# A nanobody against a small heat shock protein domain

A phenylalanine sat on a strand at the heart of this site, beside a proline and several leucines that formed a hydrophobic patch. The target was an SHSP domain-containing protein from the Parcubacteria group, and the binder was a 124-residue nanobody.

Target sequence: MPDYSLEFLRPESHSEIPWLTRSDEGELAVDVYETDKAIFVKTAIAGVKPENLSLSLTHDMLTIKGKRYDEETEKRNYLCQECHWGAFSRTIILPAEINVTKAEAIFRGGILSIKLPKTKGGNIKLKVEED

Starting nanobody: QVQLVESVGGLVQPGDSLRLSCAASGPKSFLQSGAWFRQVPGKEREFVSHISNDGSTKYADSVEGRFTISRDSAKRTVYLQMNTLAPEDTAAYYCAANFWVKDSDGTYYYTYSWGQGTLVTVSS

Here is the predicted structure of the unmutated complex.
Amino acid sequence: MPDYSLEFLRPESHSEIPWLTRSDEGELAVDVYETDKAIFVKTAIAGVKPENLSLSLTHDMLTIKGKRYDEETEKRNYLCQECHWGAFSRTIILPAEINVTKAEAIFRGGILSIKLPKTKGGNIKLKVEED
Amino acid sequence: QVQLVESVGGLVQPGDSLRLSCAASGPKSFLQSGAWFRQVPGKEREFVSHISNDGSTKYADSVEGRFTISRDSAKRTVYLQMNTLAPEDTAAYYCAANFWVKDSDGTYYYTYSWGQGTLVTVSS
């Protein structure tokens, strides 16, 4: 019986291309790293409530979406405006096949940490370009 | 631990409609996404529908156009409206949902739960 994580239960859509997610959404900065057994994704997302944070996983892609609201409504003249307010996202193409049912995510102190265990016995090797 | 409880299914006639609900109980949590699966005895559990946190939906080809998934985040409930039911829709239906669950130390864990299943029988 196949097991699924629920945000990870969505069937893959081939219509999305990562480069085309740059509409009005900000691109989320992430750290991605791996060990022999897992792929890890970490990102700082201060000011985001968990209910406004969405995770999506397919067999080869992870998508992180969220919204950061500026709650003040007074008229203002900006002297510097570098923070991104509003929707943000990031799609990450995974370098190896992962066990979707064992994926884990925690959110603490404005840091989102995701663990994506690689599949058992899979010998999916990424082609590494050498200089 | 967040528990999911499906509504009672039923015995219906071909062409009938039936609405399933799946409500969360247990500790404070924030419903994110929801899904429905079904299983005919002797076969693998198959995907029926999914609704993501942003409200986008997906359906198995066999049910698209007839079934509608929805959710109510305030009630922590996922729904499946099943229209134009046919004998091939007879199965045990399972709901599943993702939640952010807050631990006592302020850490949020992204977790999921499955319901126990509810039987829908479509007879002639």
């Amino acid at each position: 019986m196949p097991d699924y994580s629920l945000e990870f239960l969505r069937p893959e859509s081939h219509s999305e291309i990562p480069w085309l997610t740059r509409s009005d959404e900000g691109e989320l900065a992430v750290d991605v790293y791996e060990t022999d057994k897992a792929i890890f994704v970490k990102t700082a997302i201060a000011g985001v409530k968990p209910e406004n944070l969405s995770l999506s996983l397919t067999h080869d892609m992870l998508t992180i979406k969220g919204k950061r609201y500026d709650e003040e409504t007074e008229k203002r003249n900006y002297l510097c405006q570098e923070c991104h307010w509003g929707a943000f996202s990031r799609t990450i193409i995974l370098p190896a096949e992962i066990n979707v049912t064992k994926a884990e995510a925690i959110f603490r102190g404005g840091i989102l940490s995701i663990k994506l265990p690689k599949t058992k016995g899979g010998n999916i090797k990424l082609k590494v370009e050498e200089d | 631990q967040v528990q999911l409880v499906e509504s009672v299914g039923g015995l219906v006639q071909p062409g009938d409609s039936l609405r399933l609900s799946c409500a969360a109980s247990g500790p404070k949590s924030f419903l994110q996404s929801g899904a429905w699966f079904r299983q005919v005895p002797g076969k693998e559990r198959e995907f029926v529908s999914h609704i993501s946190n942003d409200g986008s939906t997906k359906y198995a080809d066999s049910v698209e156009g007839r079934f509608t998934i929805s959710r109510d985040s305030a009630k922590r409930t996922v729904y499946l409206q099943m229209n134009t039911l046919a004998p091939e829709d007879t199965a045990a239906y399972y709901c599943a949902a993702n939640f952010w669950v807050k631990d006592s130390d302020g850490t949020y864990y992204y977790t999921y739960s499955w319901g126990q299943g509810t039987l829908v029988t479509v007879s002639s």

All structures here were modelled, so every effect on binding should be read as a prediction. Numbering runs sequentially along each chain, without an antibody scheme.

At the start, the binder's W100, in CDR3, lay against that phenylalanine, F107, and against target P50, L53, L55, I106 and L112. Binder positions 108 and 110 paired their backbones with target F107 and A105, while framework and loop residues met the target's N-terminal segment. Each trial mutated the best binder so far, called the template.

## Trial 1: S52→F + N98→S

In CDR2, S52 grazed target E7 and R10. In CDR3, N98 packed on target L6 and hydrogen-bonded to the E7 backbone. The variant ranked lower and had no reliable pose. Crowding by phenylalanine or lost reach at 98 could have been responsible.

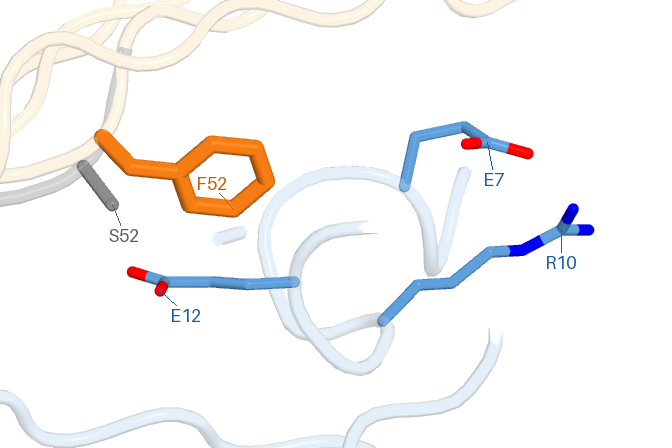
S52→F near target E7, R10 and E12, with the old side chain gray, the new one orange and target residues blue. The close-ups each come from a single predicted structure, whose polar contacts are dashed; the text counts only contacts that most of the models share.

## Trial 2: S33→K + S56→L + N98→V

S33, in CDR1, touched target E7 and bonded to its backbone. The binder's S56, in CDR2, skimmed target R10, and N98 met target L6 and E7. The modelled interaction got stronger, and this became the template.

The pose shifted. K33 formed a salt bridge with target E12 and hydrogen bonds to target S56 and the L55 backbone. Both K33 and V98 packed on target F8, while L56 made no steady contact. Lysine's reach and valine's nonpolar surface plausibly helped, though neither was tested alone.

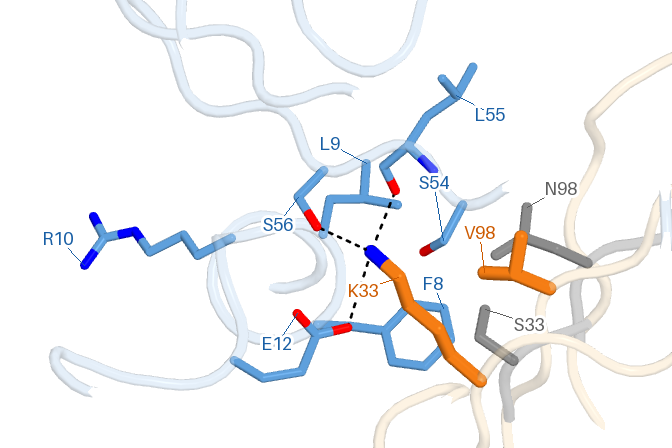
S33→K and N98→V among target F8, L9, R10, E12, S54, L55 and S56.

## Trial 3: A96→V + Y108→R

Both positions lay in CDR3. A96 barely reached target F8, whereas Y108 packed on target P50 and F107 and paired with the F107 backbone. This pair was expected to reduce affinity sharply, and no dependable pose emerged. Arginine may have suited that nonpolar surface poorly.

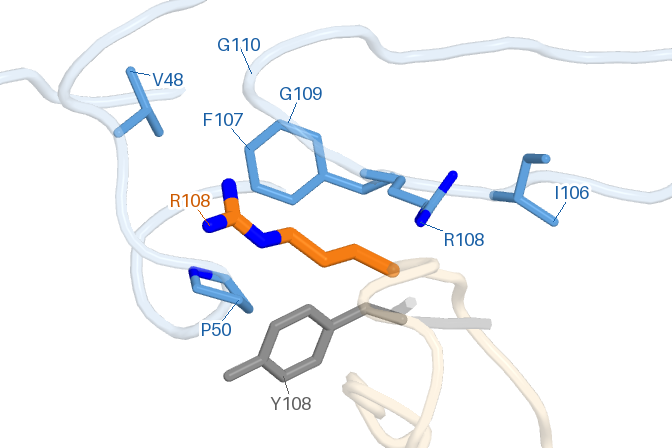
Y108→R overlaid on the template's pose, near target P50, I106, F107 and R108.

## Trial 4: A97→Y + G106→Q

These small CDR3 residues brushed target F8 and F107, respectively. The modelled interaction weakened, and the binder's placement became uncertain. Such faint contacts explained little, but larger side chains might have disturbed the loop's shape.

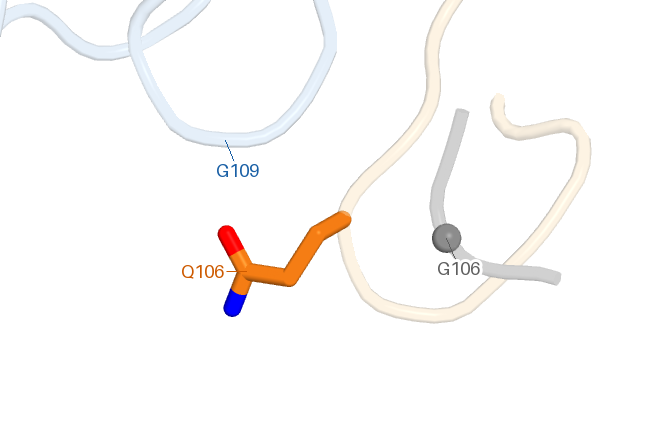
G106→Q beside target G109.

## Trial 5: F30→Y + W100→Y

F30, in CDR1, rested on target E51. W100 filled the hydrophobic patch and hydrogen-bonded to the backbones of target P50 and L53. The variant ranked far lower, with no convincing pose. Tyrosine's smaller ring probably could not replace both the indole's broad surface and its hydrogen bonding, although the mutation at 30 confounded the comparison.

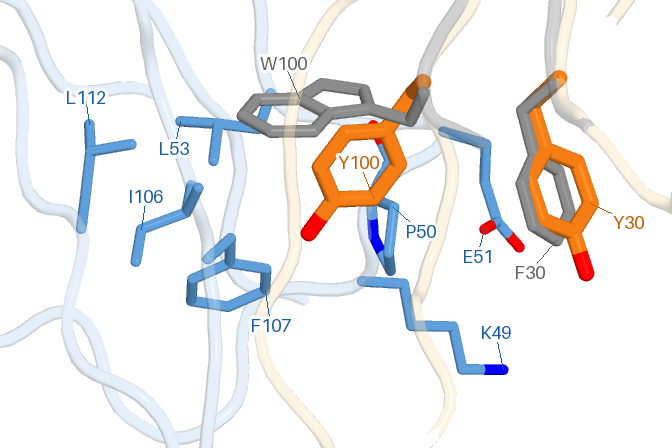
W100→Y and F30→Y overlaid on the template's pose, near target P50, E51, L53, F107 and L112.

## Trial 6: S52→L + Y108→R + Y112→S

S52 packed on target E12, Y108 on target P50 and F107, and Y112, late in CDR3, on target F8 and L9. Predicted binding got weaker, without a trustworthy pose. Two aromatic contacts had been exchanged for polar side chains, a likely cost on these nonpolar surfaces.

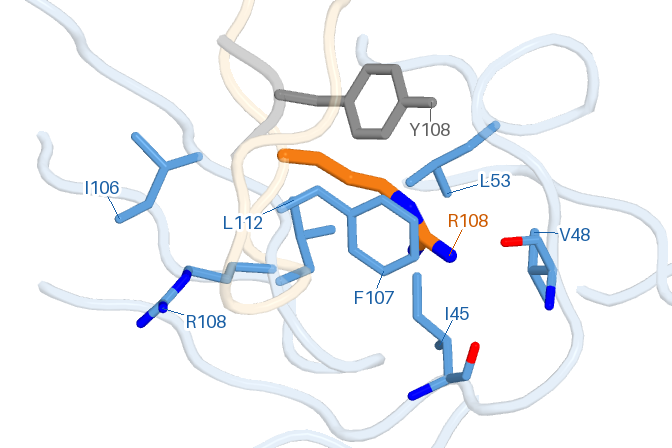
Y108→R overlaid on the template's pose, near target V48, L53, F107 and L112.

## Trial 7: F30→Y + Q32→D

In CDR1, F30 touched target E51 and Q32 bonded to the target's P50 backbone. Together the mutations were expected to enhance affinity, and both were kept.

Y30 covered target P50 as well as E51. D32 hydrogen-bonded to target S54 and the L55 backbone, suggesting that a short acceptor suited this exposed strand edge. Y30's presence here also pointed to W100→Y as the likelier problem in trial 5.

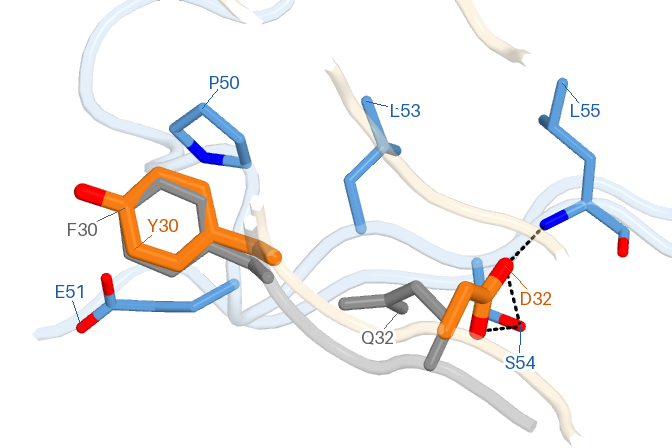
Q32→D and F30→Y with target P50, E51, L53, S54 and L55.

## Trial 8: L56→Y + Y108→K + Y112→S

The binder's L56 had no steady partner, Y108 lay on target P50 and F107, and Y112 now just grazed target T101. The modelled interaction became much weaker and no pose was secure. Like arginine, lysine brought charge to a nonpolar spot, which made position 108 the leading suspect.

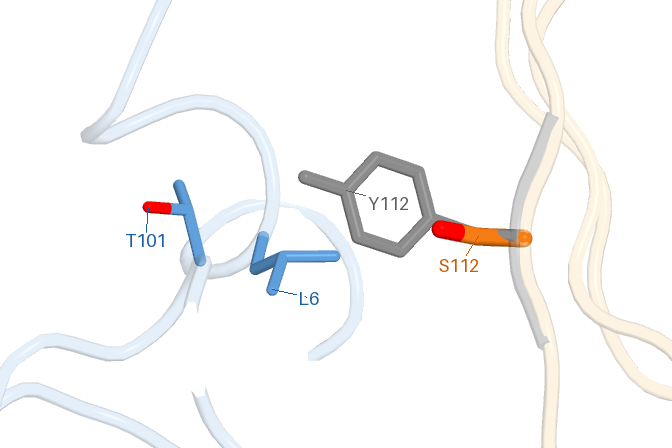
Y112→S overlaid on the template's pose, near target L6 and T101.

## Trial 9: A96→I + D105→E + Y110→I

In CDR3, A96 skimmed target F8 and D105 formed a salt bridge with target R108. Y110 packed on target L55 and A105 and hydrogen-bonded to both backbones. A large drop in predicted affinity followed, with no settled pose. Isoleucine lacked Y110's ring and hydroxyl, a plausible loss, though added bulk at 96 might also have mattered.

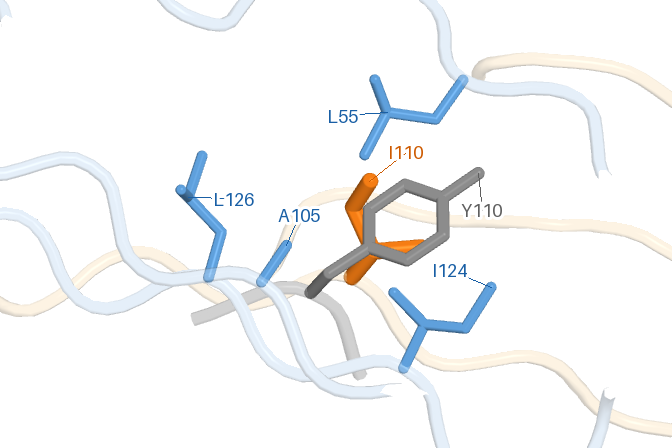
Y110→I near target L55, A105, I124 and L126.

## Trial 10: V98→I + D105→Y + Y109→L

These CDR3 residues met target L9, R108 and I106, respectively. The variant ranked about level with the template, which stayed in place.

In a shifted pose, I98 lost steady contact, Y105 only brushed target R108, and L109 still packed on target I106. The salt bridge at 105 seemed dispensable, although a new one between binder D54 and target K65 may have compensated.

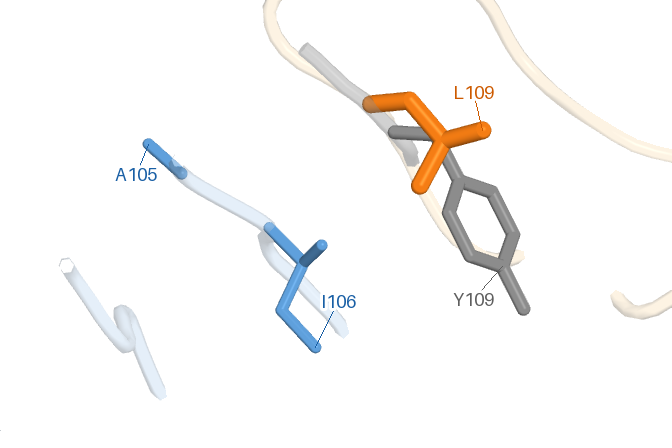
Y109→L beside target A105 and I106.

## Trial 11: Y30→K + Y108→R

Y30 covered target P50 and E51, and Y108 covered target P50 and F107. The design ranked much lower and could not be placed with confidence. Removing both rings around the proline probably cost more than lysine could gain near E51.

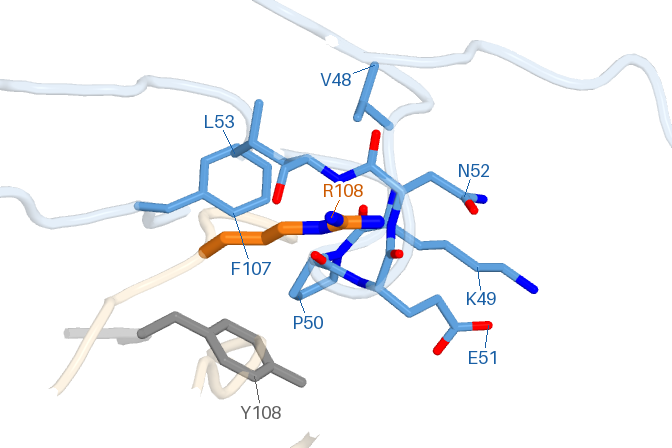
Y108→R overlaid on the template's pose, near target K49, P50, E51 and F107.

## Trial 12: N53→E + D105→W + Y110→I

N53, in CDR2, lightly touched target E51, L53 and S54. D105 paired with target R108, and Y110 held target L55 and A105. Modelled binding weakened greatly, leaving no reliable pose. Y110→I was again suspect, but glutamate near target E51 might also have been repelled.

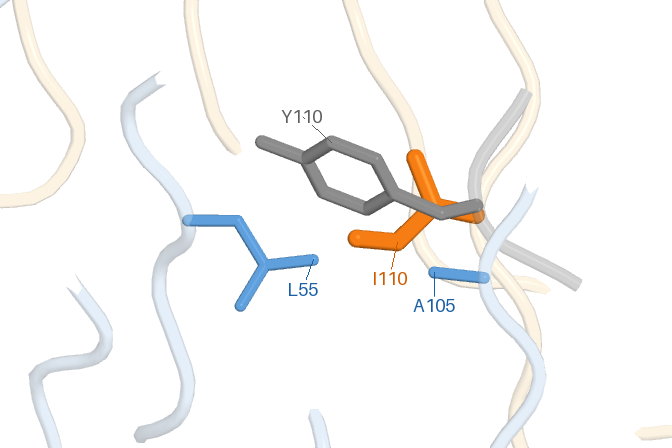
Y110→I overlaid on the template's pose, with target L55 and A105.

## Trial 13: Y30→H + K33→Y + Y108→F

Y30 and Y108 flanked target P50. K33 packed on target L9 and hydrogen-bonded to its backbone and to target S56. The combination was predicted to reduce affinity severely.

H30 and F108 preserved their predecessors' contacts. Y33 still touched target L9 but made neither hydrogen bond, so losing lysine's amine was the most visible explanation, though not an isolated one.

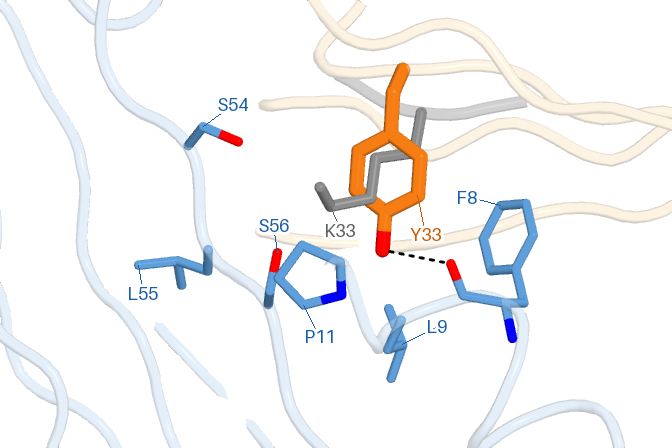
K33→Y among target F8, L9, P11, S54, L55 and S56.

## Trial 14: Y109→R + Y112→L

Y109 packed on target I106, while Y112 scarcely touched target T101. The variant ranked higher and became the template.

R109 kept the contact with target I106, presumably through its aliphatic stem. The binder's new L112 packed on target F8, as did K33 and V98. Leucine may have let this nonpolar cluster close more snugly.

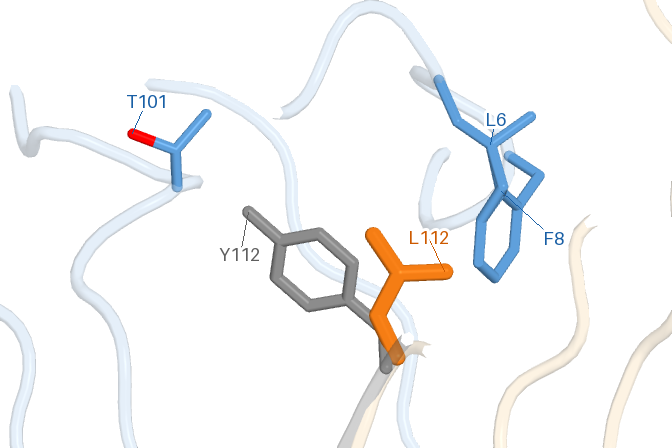
Y112→L near target L6, F8 and T101.

## Trial 15: Y30→K + R109→I + Y110→V

Y30 lay on target P50 and E51, R109 on target I106, and Y110 on target L55 and A105. The predicted interaction got far weaker, and the pose was unresolved. Lysine at 30 and a branched aliphatic residue at 110 had each accompanied large losses before, so either could have contributed.

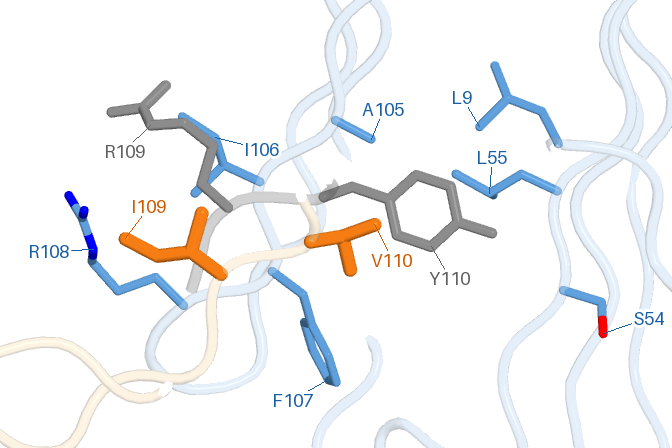
Y110→V and R109→I near target L55, A105, I106 and F107.

## Trial 16: D32→G + H50→F

D32 bonded to target S54, and H50, in CDR2, packed on target F8 and bonded to its backbone. Expected affinity was essentially unchanged, and neither mutation was kept.

G32 made no steady contact, while F50 spread over target L9, R10 and P11. That packing, with a new salt bridge from binder D54 to target K67, may have offset the lost hydrogen bonds.

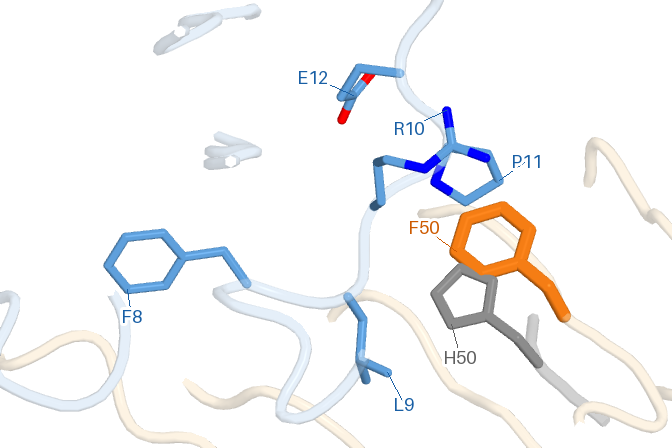
H50→F with target F8, L9, R10, P11 and E12.

## Trial 17: K58→N + K102→E + Y108→L

K58, in CDR2, grazed target E12, and K102, in CDR3, had no steady partner. Y108 packed on target P50 and paired with the F107 backbone. The modelled interaction strengthened, and all three mutations were carried forward.

L108 retained the backbone pairing and packed on both target P50 and F107, so a ring was apparently unnecessary there. N58 and E102 made no steady contacts, but an effect of their altered charge could not be excluded.

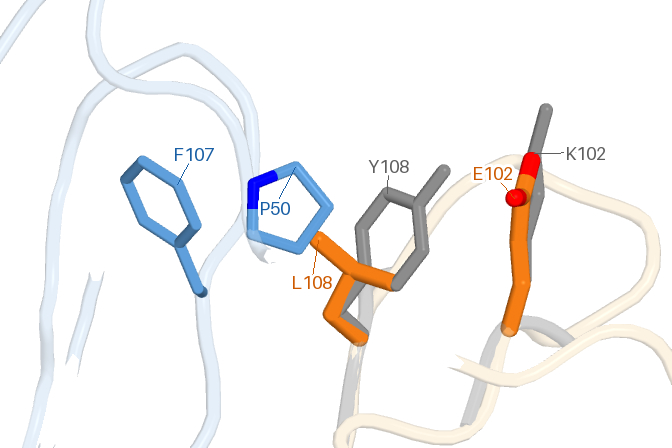
Y108→L and K102→E, with target P50 and F107.

## Trial 18: D32→N + Y110→F + L112→N

D32 bonded to target S54, Y110 engaged target L55 and A105, and the binder's L112 now rested on target S5. This variant ranked below the template.

N32 kept the bond to target S54 and added one to the L53 backbone, while N112 still touched target S5. F110 kept its backbone pairing but lost the hydrogen bond to target L55 and the packing on A105. The missing hydroxyl was a plausible cause, though unproven.

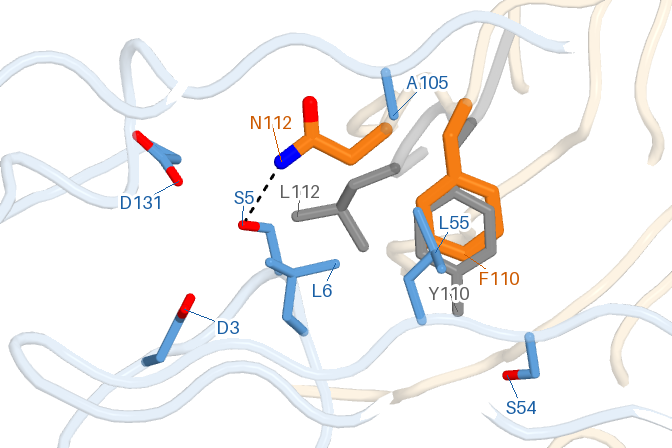
D32→N's companion mutations Y110→F and L112→N, near target S5, L6, L55 and A105.

## The resulting design

The best design came from trial 17. It ranked far above the starting nanobody and had a confidently predicted interface.

Final sequence: QVQLVESVGGLVQPGDSLRLSCAASGPKSYLDKGAWFRQVPGKEREFVSHISNDGLTNYADSVEGRFTISRDSAKRTVYLQMNTLAPEDTAAYYCAAVFWVEDSDGTLRYTLSWGQGTLVTVSS

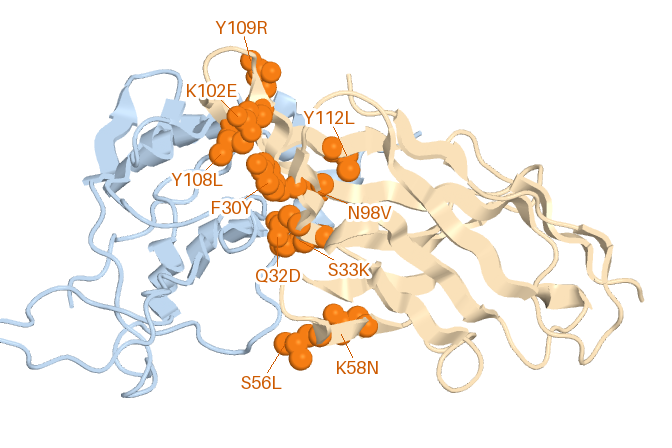
The final complex, with the target pale blue, the binder pale orange and side chains that differ from the start as orange spheres.

## What this target wants

The predictions favored a CDR3 anchored by W100 in the patch formed by target P50, L53, L55, F107 and L112. They favored an uncharged, hydrophobic residue at binder position 108, leucine in the best design, and tyrosine at 110, whose hydroxyl could reach the target's L55 backbone. Both positions also paired their backbones with the target strand. Between them, position 109 accepted tyrosine, leucine or arginine against target I106.

In CDR1, the models favored tyrosine at 30 over target P50, aspartate at 32 beside target S54, and lysine at 33 donating hydrogen bonds to target L55 and S56. Modest nonpolar residues, V98 and L112 in the binder, suited the target's N-terminal segment, whose contacts varied between designs.

The predictions argued against positive charge at binder positions 30 or 108, a smaller ring at 100, tyrosine at 33, and replacing the tyrosine at 110. Added bulk at 52 or 96 also accompanied losses. Because every trial combined mutations, these preferences remained inferences, best supported where the same pattern recurred.